Q: The target is an SRPBCC family protein from Paraburkholderia, with this sequence: MATVYRDISVEAAAEDVWAALRDPANVAQVFAGVLTEARMENDVRWVTFADGTVIEERVIGVDDAHMRLAYTVGGGRFEHHHATLQVMQDSPQRCRVVWISDFKPDERIQMAEPLTDAGCAALKRNLARR

The starting minibinder, the first template, is: GDLDDLRPFGLSDDVLRFLSAVFLMMQGYDRPAERIFNGMTEEQKAESRRAFVENWETTSAVMRATRAWLRRQ

Folding the sequences together gives this model.
Amino acid sequence: MATVYRDISVEAAAEDVWAALRDPANVAQVFAGVLTEARMENDVRWVTFADGTVIEERVIGVDDAHMRLAYTVGGGRFEHHHATLQVMQDSPQRCRVVWISDFKPDERIQMAEPLTDAGCAALKRNLARR
Amino acid sequence: GDLDDLRPFGLSDDVLRFLSAVFLMMQGYDRPAERIFNGMTEEQKAESRRAFVENWETTSAVMRATRAWLRRQ
């Protein structure tokens, strides 16, 4: 199993960041610059990267009590994949987003790591308090 | 050529190769992507990952160029 683990600081209140993340259909706004659009039907979303690549993700759960969203990437990109985004409060005006992805086969880390880092940068910039 | 359109972004050939490999793997072309990754040192890959993040606004241009190349194959 390979893992990508990121813990990023966001200059915004935890509840505001969670409000943006907890709506799975809002993913293209959260990750604007990396994603251009998203479409969601039932528990599945199709996210479009800036080049037109479409990736299928199934939303496993949204847990408001822990400010945690879980999803899996489908479409044959992984043998197995599970990821979570969780918001952790630091102060009234600053939080952390913990992003953990576990997957097989392990060599997919070469794709997952740089895309996750680009996503972290986009999330931090887009969700920062104005 | 096609790479000439990307050179004004200041990306090295190693970074462009790395981005192309990431995109190939996203498209399911695992063997070509792995061949590129395996042909790079860990230092080249680490540098490329940093450049990827630092130049993310140009990422779509590189990904589009790679996609266009794939369609011609």

A: All structures and outcomes here come from computed predictions of how the two chains fit together, not from measurements.

Q: The first candidate changes the binder's phenylalanine 37, which rests against the target's Gln110, to histidine. Is it predicted to be a stronger binder than the template?

A: No, it is predicted to be weaker, so Phe37 stays. His37 still lies against Gln110 and adds a hydrogen bond to it, while the binder's Met25 and Arg67 pick up contacts with the target's Gln110 and Gly52, respectively. A nonpolar ring may be worth more here than a hydrogen bond that must compete with water.

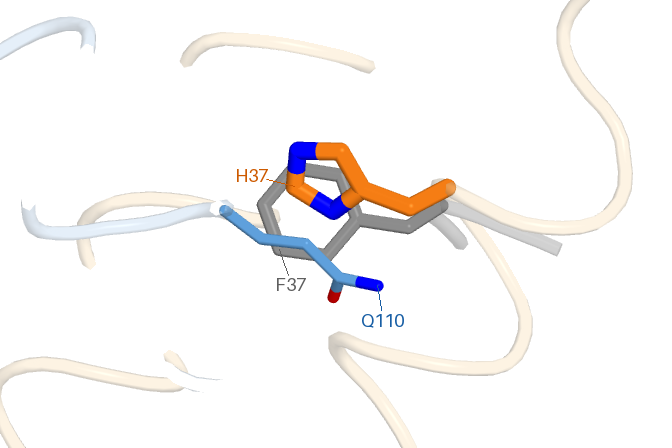
Phenylalanine 37 to histidine beside the target's Gln110, with the old side chain in gray, the new one in orange and the target's residue in blue. Dashes in these pictures mark polar contacts in a single prediction; the description keeps to bonds found in a majority of the models.

Q: The binder's Met63, in helix 5, touches the target's Asp51. What consequence does methionine 63 to arginine have?

A: Predicted binding is essentially unchanged, and the template keeps Met63. Arg63 forms a salt bridge with Asp51 and also reaches the target's Phe49. The cost of stripping water from the two charges may cancel what their pairing gains.

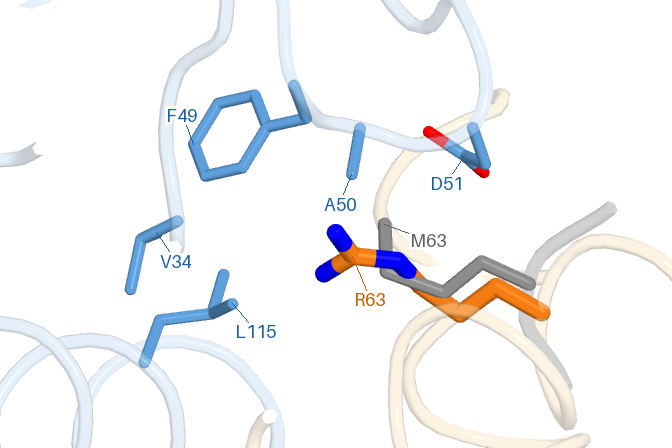
Methionine 63 to arginine, among target residues including Phe49, Ala50 and Asp51.

Q: What's the binding outcome of aspartate 30 to glutamate, where the binder has a salt bridge with the target's Arg108?

A: No meaningful shift is predicted, so Asp30 remains. Glu30 lies against Arg108 and makes the same bridge, which suggests that the flexible arginine accommodates an acid of either length.

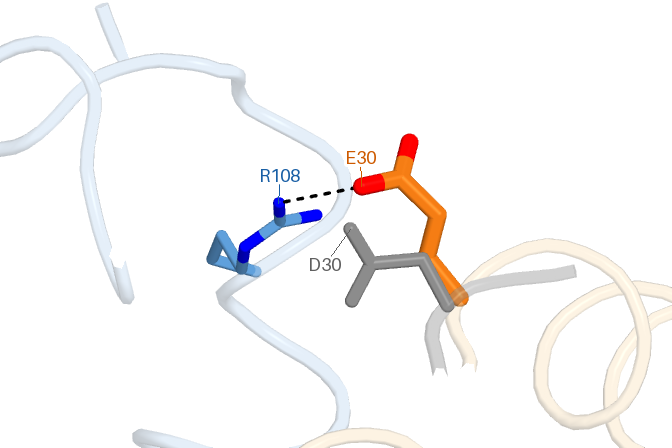
Aspartate 30 to glutamate, next to the target's Arg108.

Q: Back at the binder's ring beside the target's Gln110, can you predict the effect of phenylalanine 37 to glutamine on complex formation?

A: Complex formation is predicted to be disfavoured, and the substitution is dropped. This candidate cannot be placed reliably on the target, so its contacts are unknown. Since histidine and glutamine both fare worse, the position probably prefers a large nonpolar side chain.

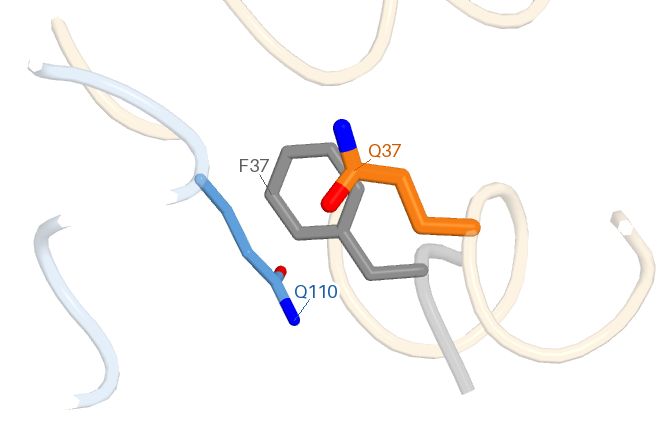
Phenylalanine 37 to glutamine, shown with the target's Gln110.

Q: The binder's Val53, in helix 4, meets the target's Asp117. With valine 53 to tyrosine, does the candidate bind less or more avidly than the template?

A: About equally avidly, by prediction, so Val53 is retained. Tyr53 spans the target's Asp117 and Ala118, and the binder's Arg67 gains a contact with the target's Gly52. There seems to be room for a ring, but little reward for it.

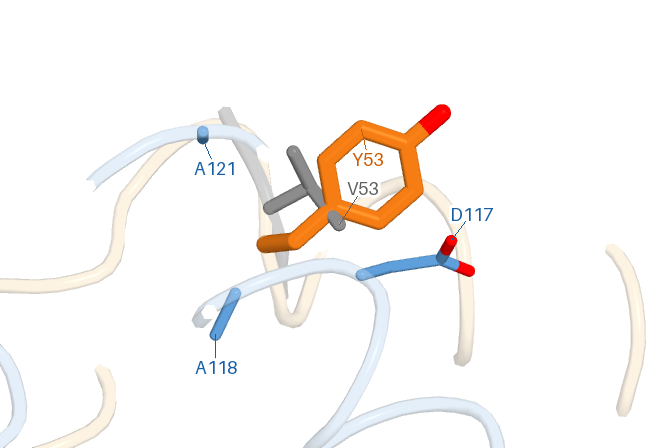
Valine 53 to tyrosine, with the target's Asp117, Ala118 and Ala121.

Q: Glu34, in the binder's helix 3, only grazes the target's Glu107 and Arg108. Does glutamate 34 to leucine make a stronger binder?

A: Yes, it is predicted to be stronger, and this candidate becomes the template. Leu34 settles against Glu107. Elsewhere, the binder's Arg67 gains a salt bridge with the target's Asp51, while the binder's Arg49 loses touch with the target's Glu113. Leucine plausibly removes repulsion between two acids and offers a nonpolar surface to the carbon stem of Glu107.

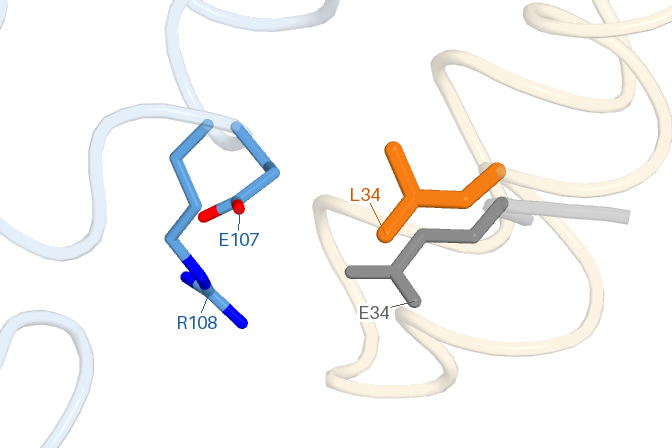
Glutamate 34 to leucine, near the target's Glu107 and Arg108.

Q: Ser20, in the binder's helix 2, makes no consistent contact with the target. What does serine 20 to valine do to binding?

A: Modelled binding becomes stronger, so Val20 joins Leu34 in the template. Valine has no lasting contact with the target either, although the binder's Val53 now reaches the target's Ala118. Better packing within the binder is one possibility, but the contacts do not establish a cause.

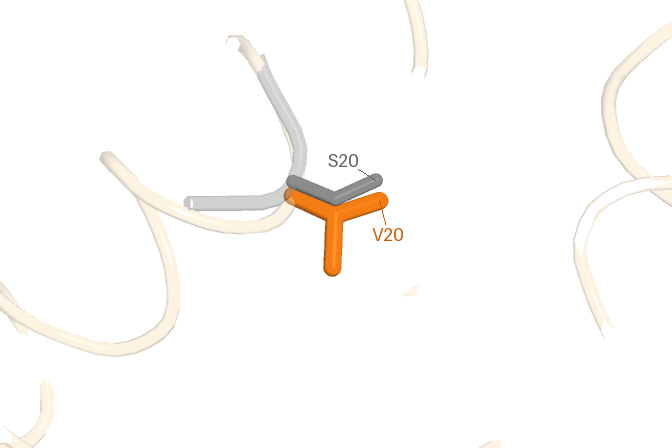
Serine 20 to valine, with no target residue close enough to be drawn.

Q: The binder's Arg64 donates a hydrogen bond to the backbone of the target's Ala50 and leans on the neighbouring Asp51. What's the outcome of arginine 64 to tyrosine?

A: A reduction in predicted binding, so Arg64 stays. Tyr64 still touches Asp51, but the hydrogen bond is gone, as is the contact between the binder's Val53 and the target's Ala118. A rigid, neutral ring is probably a poor replacement for a flexible, positive donor beside an acid.

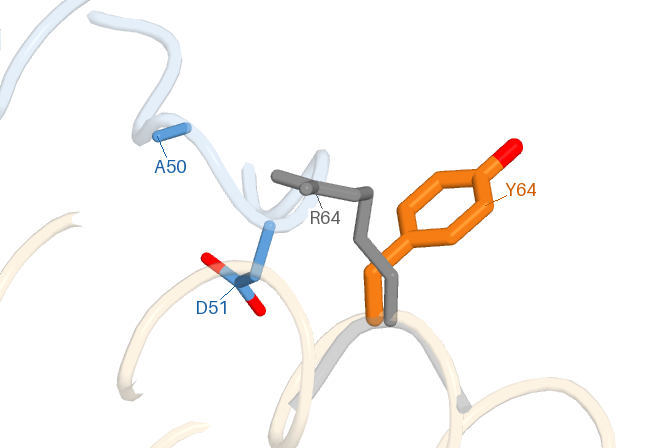
Arginine 64 to tyrosine, alongside the target's Ala50 and Asp51.

Q: The binder's Gln27 forms a hydrogen bond with the target's Thr53. What do you predict for complex formation after glutamine 27 to serine?

A: It is predicted to be disfavoured, and the template keeps Gln27. Ser27 has no stable partner on the target, and the binder's Val53 again parts from the target's Ala118. Serine can form hydrogen bonds, but it is probably too short to reach Thr53.

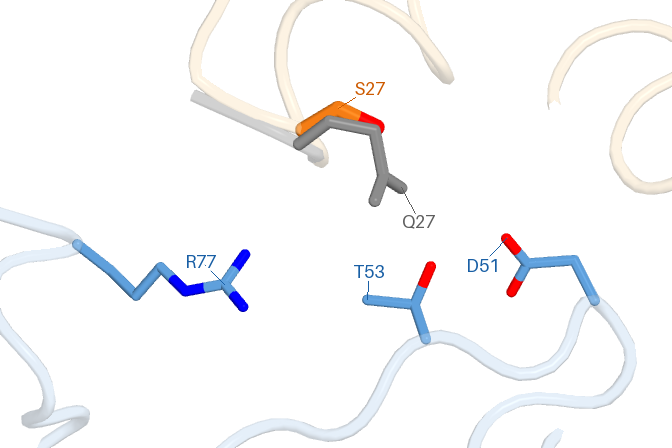
Glutamine 27 to serine, with the target's Asp51, Thr53 and Arg77.

Q: The binder's Lys45 just brushes the target's Gln110. Would the candidate with lysine 45 to glutamine bind less or more avidly?

A: It is expected to bind about as avidly, and is not carried forward. Gln45 is just as marginal against Gln110, while the binder's Ser60 gains a contact with the target's Ala50. The positive charge seems to matter little at this edge of the interface.

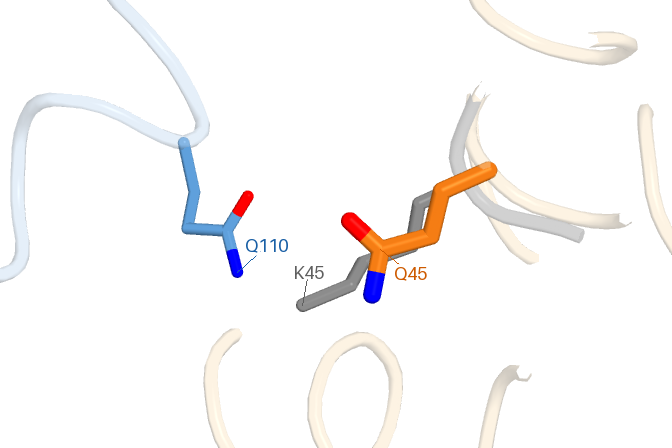
Lysine 45 to glutamine, near the target's Gln110.

Q: In the template, Ser60 in helix 5 makes only faint contact with the target's Ala50 and Asp51. Is the candidate with serine 60 to valine a stronger binder?

A: Yes, its computed binding is stronger, and Val60 enters the template. It sits against Ala50, where its methyl groups probably suit the small nonpolar alanine better than a hydroxyl does.

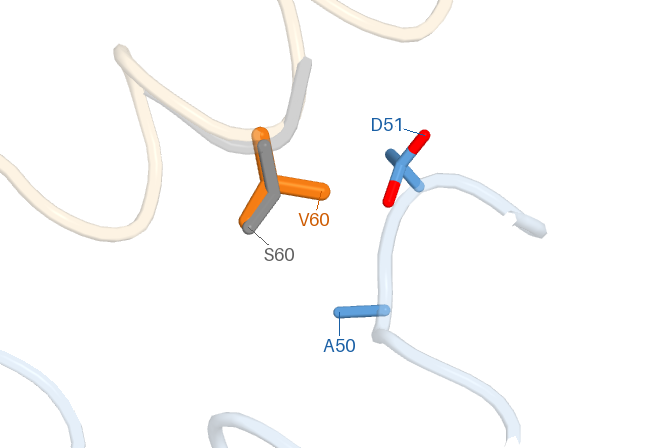
Serine 60 to valine, beside the target's Ala50 and Asp51.

Q: Gly39, in the binder's helix 3, has no regular contact with the target. What consequence does glycine 39 to serine have?

A: None to speak of in predicted binding, so Gly39 remains. Ser39 does not engage the target either, and any stiffening of the helix appears too small to matter.

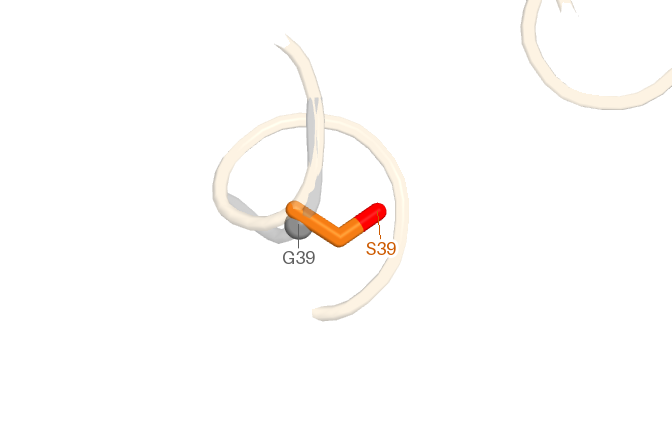
Glycine 39 to serine, with no target residue within drawing range.

Q: The binder's Asp5, in helix 1, also lacks a steady partner on the target. What's the binding outcome of aspartate 5 to glutamate?

A: The prediction shows no meaningful shift, and the template is unchanged. Glu5 preserves the charge and stays out of the interface, which likely explains the neutral result.

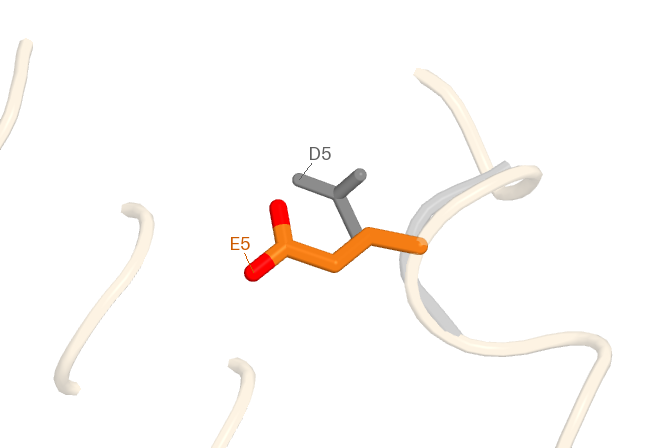
Aspartate 5 to glutamate, with no target residue near enough to show.

Q: In the same helix, Asp2 makes no persistent contact with the target. How is aspartate 2 to leucine predicted to affect complex formation?

A: Complex formation is predicted to be favoured, so the template takes Leu2. Leucine forms no steady contact with the target, leaving the gain unexplained by the interface. An effect on the binder's own fold or overall charge is conceivable.

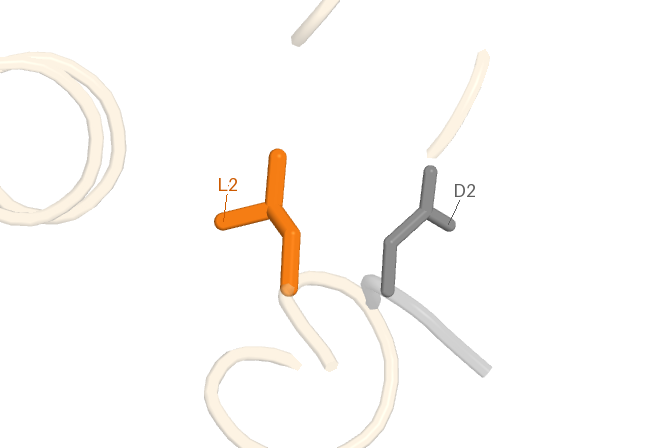
Aspartate 2 to leucine, with no target residue close enough to appear.

Q: Returning to the binder's hydrogen bond with the target's Thr53, does glutamine 27 to asparagine make binding less or more avid?

A: It is predicted to be about equally avid, so Gln27 stays. Asn27 preserves the bond to Thr53. Set beside serine, which loses the bond and fares worse, this suggests that reaching Thr53 matters more than which amide does it.

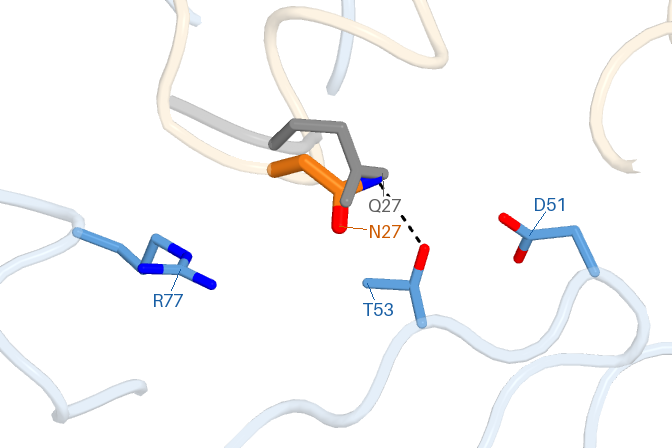
Glutamine 27 to asparagine, with the target's Asp51, Thr53 and Arg77.

Q: The template's Arg67 forms a salt bridge with the target's Asp51, plus hydrogen bonds to that residue's backbone and to the target's Thr53. Does arginine 67 to valine give a stronger binder?

A: No, the prediction is for a weaker one, and Arg67 is kept. Val67 holds no steady contact with the target. A short, uncharged side chain cannot supply those polar interactions, and their loss is the likely cause.

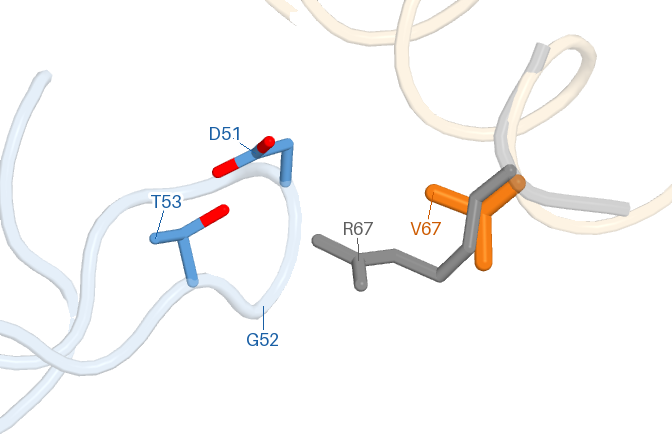
Arginine 67 to valine, with the target's Asp51, Gly52 and Thr53.

Q: Which candidate comes out best overall?

A: The one combining aspartate 2 to leucine, serine 20 to valine, glutamate 34 to leucine and serine 60 to valine. It is predicted to bind far better than the starting design, and its interface is modelled with confidence. Its sequence is: GLLDDLRPFGLSDDVLRFLVAVFLMMQGYDRPALRIFNGMTEEQKAESRRAFVENWETTVAVMRATRAWLRRQ

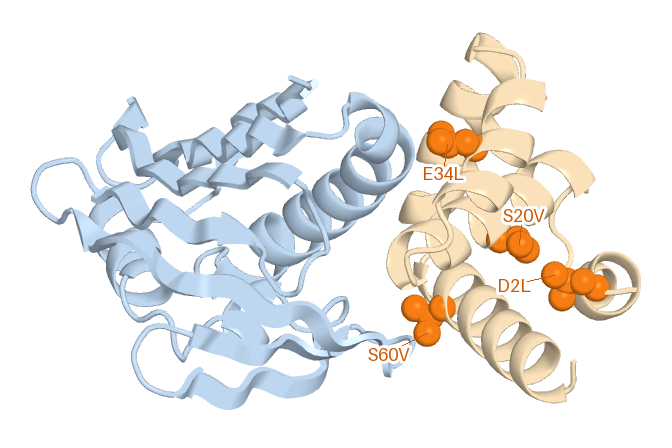
The whole final complex, with the target in pale blue, the binder in pale orange and the side chains that differ from the start as orange spheres.

Q: What does this target want from a binder?

A: The predictions favour a nonpolar core with polar anchors around it. The binder's Phe18, Val22, Met25, Met26 and Phe52 together cover the target's Met111, Pro114 and Leu115, and the binder's Trp56 lies on the target's Val34 and Ala118. No candidate varies these positions, so their role is inferred from contacts alone.

Along the target's stretch from Ala50 to Thr53, the predictions favour arginines at binder positions 64 and 67, a small nonpolar valine at 60, and an amide at 27 that reaches Thr53. Facing the target's Glu107, Arg108 and Gln110, they favour leucine at binder position 34, either acid at 30 and phenylalanine at 37. Away from the interface, they prefer the binder's nonpolar Leu2 and Val20, for uncertain reasons.

They argue against polar replacements for the binder's Phe37, an acid next to the target's Glu107, a side chain at 27 too short for its hydrogen bond, and giving up either anchoring arginine. Extra contacts alone, as with arginine at 63 or tyrosine at 53, do not ensure better predicted binding.